The target was a cytoplasmic protein from Acidobacteriota, possibly just one domain of it: MNQTNETGLDQVKFDSSNLYLEEVITDLRVGTIRRLTPLGADGNRDLGRPMMFFAQAQIMSQMGPLPVSGKIEATTLKEAIEKYPQAVQAGIEALMEEAREMQRQEASKIVMPGAEVTSKILGPR

The starting design was a 67-residue minibinder: SIAKELLRLVNNGEYDKAFSPEMKDRILKEMSKEEAEILLNAIIQFNPEAREQARDFKEEVEKRSNQ

Backbone model:
Amino acid sequence: MNQTNETGLDQVKFDSSNLYLEEVITDLRVGTIRRLTPLGADGNRDLGRPMMFFAQAQIMSQMGPLPVSGKIEATTLKEAIEKYPQAVQAGIEALMEEAREMQRQEASKIVMPGAEVTSKILGPR
Amino acid sequence: SIAKELLRLVNNGEYDKAFSPEMKDRILKEMSKEEAEILLNAIIQFNPEAREQARDFKEEVEKRSNQ
């Protein structure tokens, strides 16, 4: 936090050289595709930079909603739609790896490694 | 991986293979309970035609620690 707030909002200056029109496209069922269309400083399409596409979805779980996201390697919306399942699958695999890591950490807490957290040695386990 | 194979079968509509006893046994052996639940929740959510079989298998996964 800035100690002097005379111009404490300088870091929020909008970067006119890195503009994108962001569109959220959904089928109202599986999730969304975020389409980023590059714009020039004049507000028109910047044909010198490629469009970008990102997949967004959620997997409901007993631990609550789990976000899935990832870049879709595509240059058109049609291609992004065709590749959306692959991007979501990769995101699901990442969630599964995170769940495996959480399971390992929970098992470690049950074992209570003695050097890791000295304050927890005070409790019964 | 077994997760990729299951998703491929479901996406191709090969539900009998996806939920065969052999496939279920591999999933129960090779995945943690949490991993299997995430995968099956995704199938339930994204594949309406597989939903009933995936929910049935999810119940099996949730009960597998019972003797």

The site combined a target helix, bearing V88, I92, L95 and M96 among polar residues such as Q89, E93 and R100, with a strand running from A57 to M60 and neighboring loops. Binder helix 4 lay across both elements, while helix 1 met the target helix. All structures and outcomes here were computed, with effects judged by comparing predicted interfaces, and nothing was measured.

## Design 1: E62I

Binder E62, in helix 5, only grazed target Q62. Predicted affinity was essentially unchanged with isoleucine, which found no lasting contact, so the starting design remained the running best.

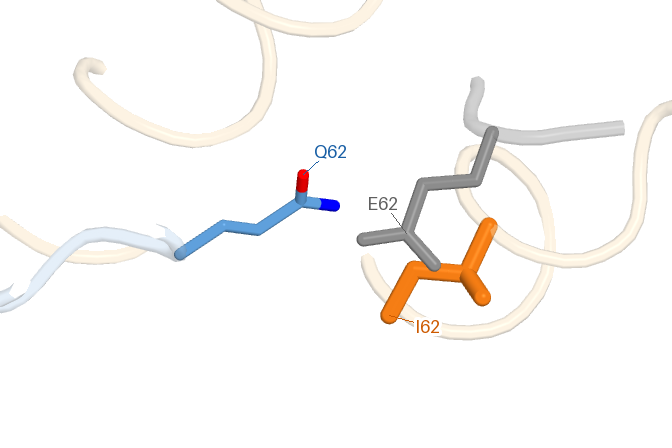
E62I near target Q62, with the old side chain in gray, the new one in orange and target residues in blue. In every panel, a dashed line is a polar contact in that particular model; only those that persist from model to model count as bonds in the text.

## Design 2: A3V

Binder A3, in helix 1, rested against target M96. Valine made no appreciable difference to predicted binding and was not kept. It reached target E93 as well as M96, but binder M31, E35 and I38 lost packing against the same helix, which may have canceled the gain.

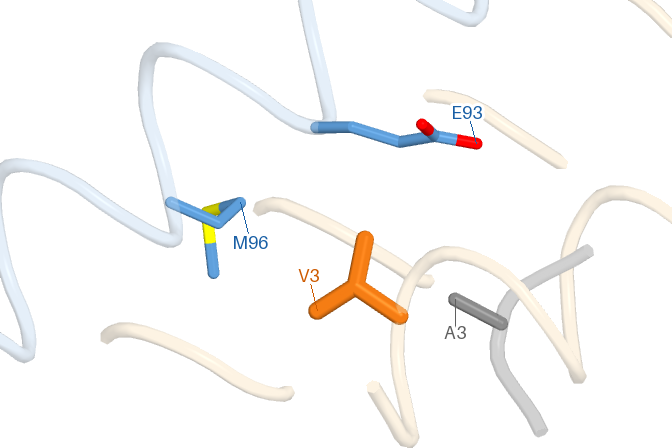
A3V with target E93 and M96.

## Design 3: K4M and Q45M

Binder K4, in helix 1, lay against target E93, and Q45, in helix 4, hydrogen-bonded to the backbone of target Q58. The pair of substitutions was predicted to impair binding and was dropped. The model could not place this binder reliably. Losing a positive charge near E93 or a polar group beside the strand might have hurt, but the two could not be separated.

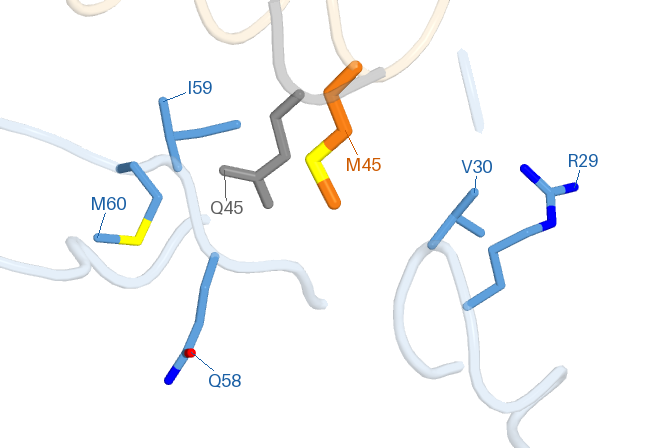
Q45M with target R29, V30, Q58, I59 and M60.

## Design 4: Q45T

Here binder Q45, with its hydrogen bond to the target Q58 backbone, was replaced alone. Predicted affinity increased greatly, and this became the running best. T45 packed against target I59 and hydrogen-bonded to the backbone of M60. Threonine carries a methyl and a hydroxyl close to its main chain, which probably suited a strand offering both a hydrophobic side chain and exposed backbone at short range.

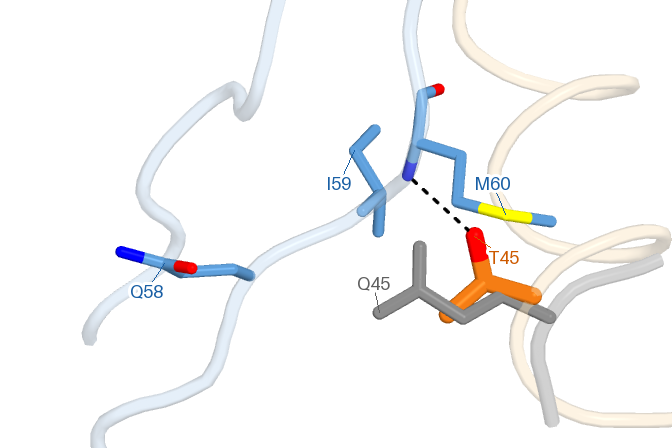
Q45T with target Q58, I59 and M60.

## Design 5: L7V and E62A

Binder L7, in helix 1, packed against target Q89, and in the running best E62 hydrogen-bonded to target Q62. Predicted affinity was lower with both shortened, so neither substitution was kept. V7 scarcely reached Q89, A62 had no stable partner, and binder A3 and M31 came away from target M96. Helix 1 may have lost support, though the missing hydrogen bond could also have contributed.

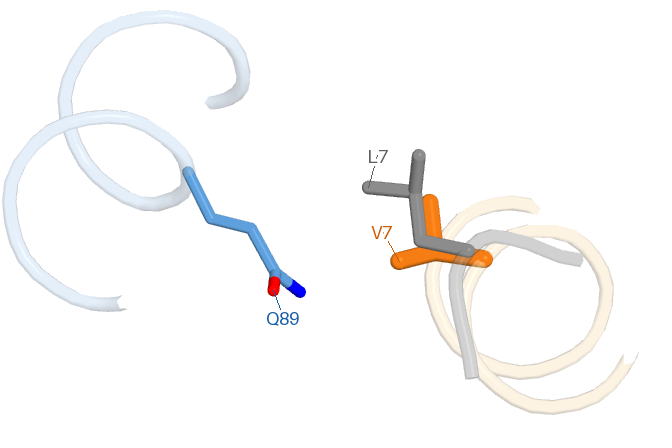
L7V with target Q89.

## Design 6: E35D and L39M

Both positions lay in helix 4 and packed against target M96, and binder E35 also formed a salt bridge with target R100. The substitutions were predicted to impair binding severely and were discarded. No trustworthy pose emerged. Aspartate may have been too short to serve both partners, or flexible methionine may have fitted M96 poorly; neither was tested alone.

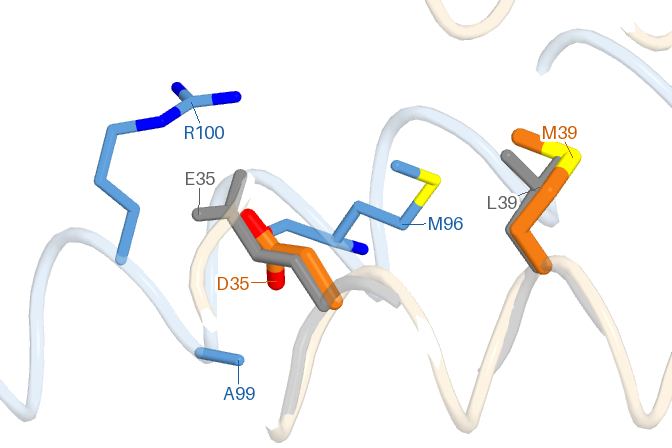
E35D and L39M, laid onto the earlier design's pose, with target M96, A99 and R100.

## Design 7: N41D

In the running best, binder N41 of helix 4 only brushed target I59, M60 and S61. Aspartate was predicted to improve binding and was carried forward alongside T45. D41 settled against S61. A short carboxylate may suit this polar spot where the strand turns into a loop, although the new contact was packing, with no evident hydrogen bond.

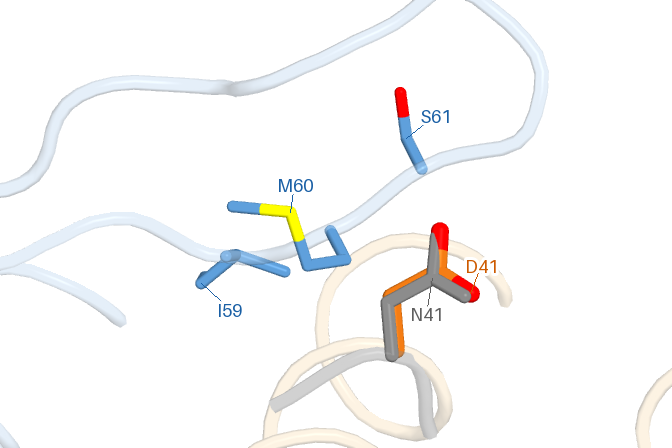
N41D with target I59, M60 and S61.

## Design 8: E37M

Binder E37 sat in helix 4 without a consistent target partner. Methionine left predicted affinity about level and was not adopted. It found no partner either, and a hydrogen bond that appeared between binder S32 and target Q103 brought no evident benefit.

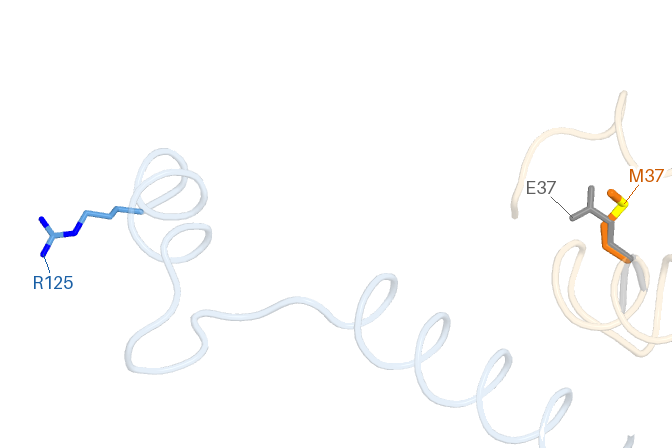
E37M with target R125.

## Design 9: D41E

This substitution lengthened binder D41, which leaned on target S61, by one methylene. Predicted affinity decreased, and aspartate stayed. E41 packed against target I59 and M60 instead, and the S32 bond to target Q103 reappeared. Since the charge was the same, length probably mattered: the longer side chain may have put its carboxylate in less welcoming, hydrophobic surroundings.

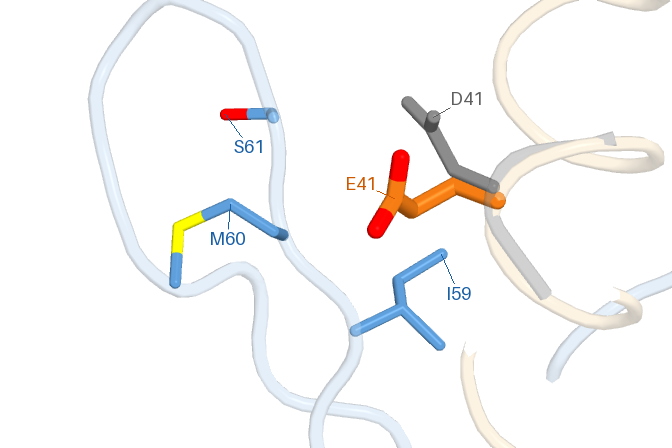
D41E with target I59, M60 and S61.

## Design 10: E34Q and L39I

In helix 4, binder E34 skimmed target A99 and Q103, while L39 packed against M96. Predicted binding held steady, and the running best stood. Q34 and I39 made the same contacts as their predecessors, suggesting that the charge at 34 was dispensable and that either branched hydrophobe could serve at 39.

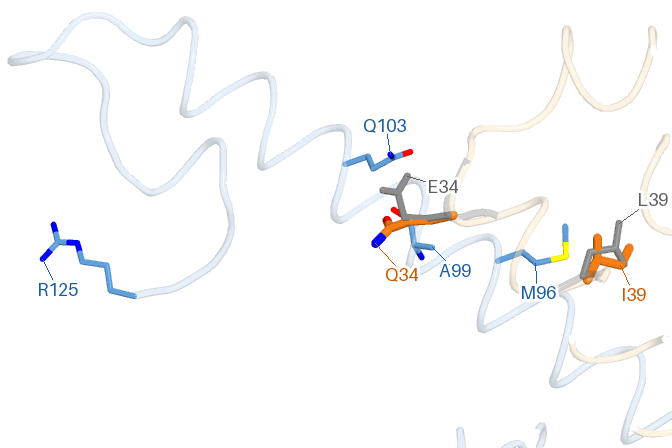
E34Q and L39I with target M96, A99, Q103 and R125.

## Design 11: T45Y

Binder T45 packed against target I59 and hydrogen-bonded to the M60 backbone. With tyrosine, predicted affinity was far lower, so threonine was retained. Y45 still touched I59, but the backbone bond was gone and binder A42 lost its own contact with I59. The bulky ring likely held helix 4 off the strand, a cost that the returning S32 bond to target Q103 did not offset.

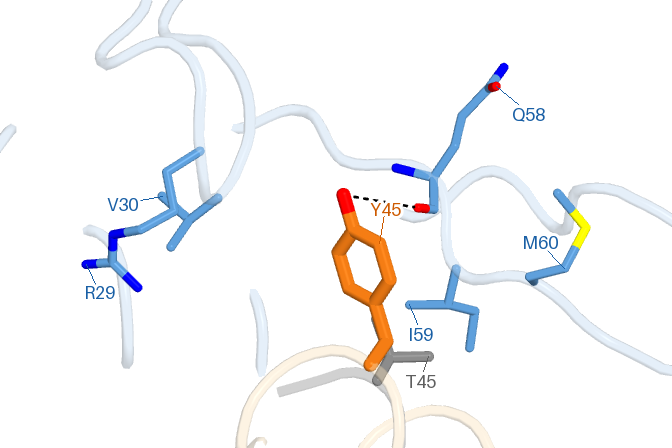
T45Y with target R29, V30, Q58, I59 and M60.

## Design 12: S32V and K63R

Neither binder S32, in the loop before helix 4, nor K63, in helix 5, had a steady target contact in the running best. Together the substitutions were predicted to improve binding, and both joined T45 and D41 in the new running best. V32 packed against target Q103, while R63 stayed unengaged. The backbone of binder E30 also gained a hydrogen bond to target R100, and D41 reached M60. Valine seating the loop against the target helix was a plausible explanation, but neither substitution was isolated.

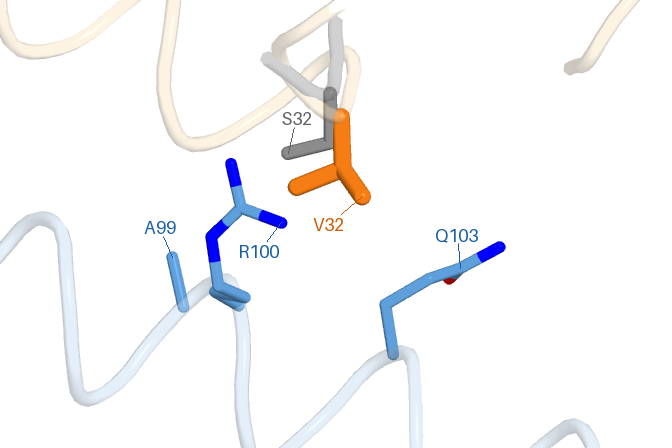
S32V with target A99, R100 and Q103.

## Design 13: L7F

Binder L7, which lay against target Q89, was enlarged to phenylalanine. Predicted affinity was comparable, and leucine remained. F7 touched both Q89 and I92, so there appeared to be room for a ring, but the added contact brought no clear advantage.

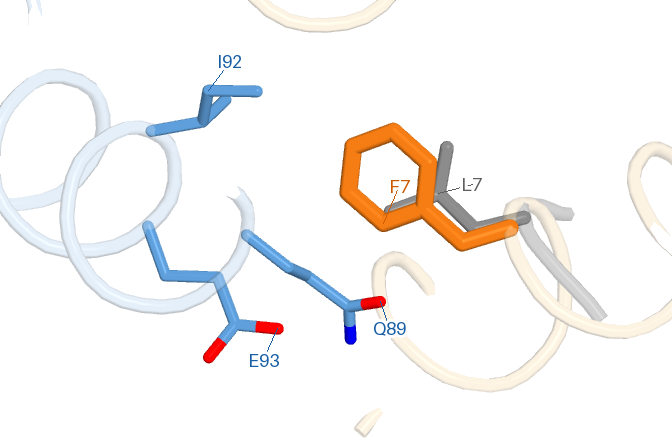
L7F with target Q89, I92 and E93.

## Design 14: E62I

This substitution was revisited in the current running best, where binder E62 made only glancing contact with target Q62. Again predicted binding hardly moved, and it was not kept. I62 had no regular partner, and binder D41 lost its packing against target M60 at no apparent cost.

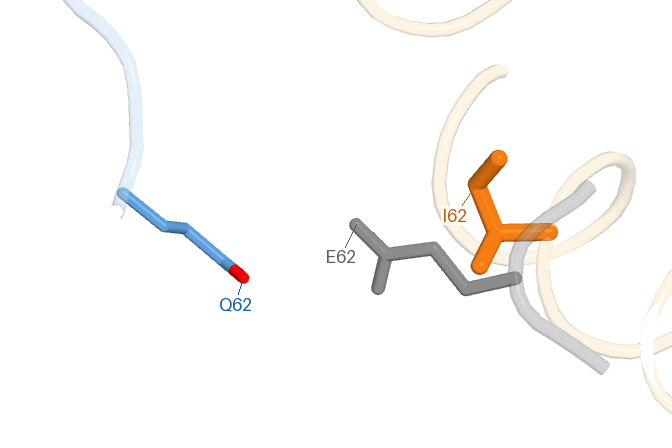
E62I with target Q62.

## Design 15: S65A

Binder S65, in the C-terminal tail, had no persistent contact with the target. Alanine was neutral for predicted affinity and was left out. It too stayed clear of the target, and although binder F46 picked up target V30, the contacts did not explain how.

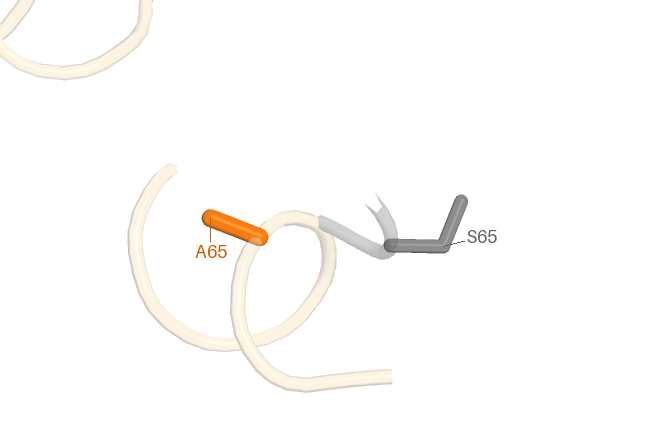
S65A, with no target residue close enough to draw.

## Design 16: K24Q

Binder K24, in helix 3, lay away from the interface. Predicted affinity stayed much the same with glutamine, so the running best was unchanged. Q24 made no steady contact. The binder's E30 bond to target R100 and D41 packing against M60 both disappeared, suggesting that neither was essential.

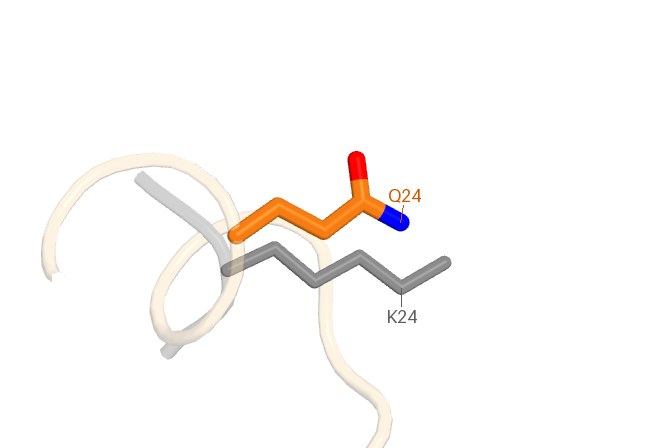
K24Q, with no target residue near enough to show.

## The overall best and what the target wanted

Design 12 was the overall best, carrying S32V, N41D, Q45T and K63R. Its interface was modeled with confidence, and its predicted affinity was much higher than that of the starting design.

Final sequence: SIAKELLRLVNNGEYDKAFSPEMKDRILKEMVKEEAEILLDAIITFNPEAREQARDFKEEVERRSNQ

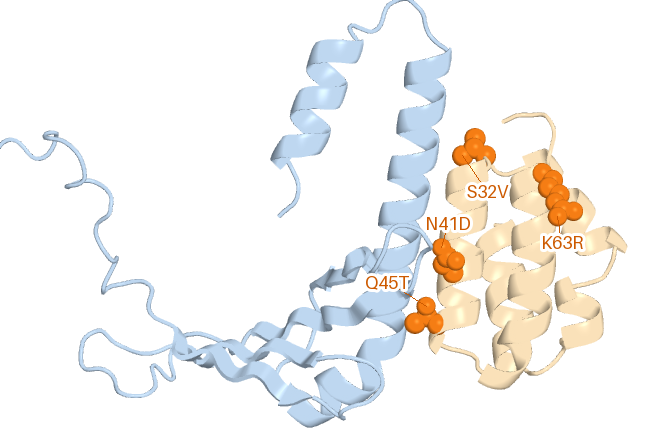
The final complex, with the target in pale blue, the binder in pale orange and side chains that differ from the start as orange spheres.

The predictions favored a binder whose helix 4 sat close to the target strand. The clearest preferences were threonine at 45, small enough to pack on target I59 while bonding to the M60 backbone, and a short acid at 41 beside S61. Binder A42 and F46 supplied hydrophobic packing across target I59, V88 and I92.

Along the target helix, the favored designs surrounded M96 with nonpolar side chains at binder 3, 31, 38 and 39, and kept E35 paired with target R100. Leucine or phenylalanine served at 7, and valine at 32 against target Q103 was favored in combination with R63. Several of these positions were never varied, so their support came from modeled contacts alone.

The predictions argued against a bulky aromatic at 45 and a longer acid at 41, and against the pairs K4M with Q45M, L7V with E62A, and E35D with L39M. Single substitutions at peripheral positions 24, 37, 62 and 65 offered no predicted gain.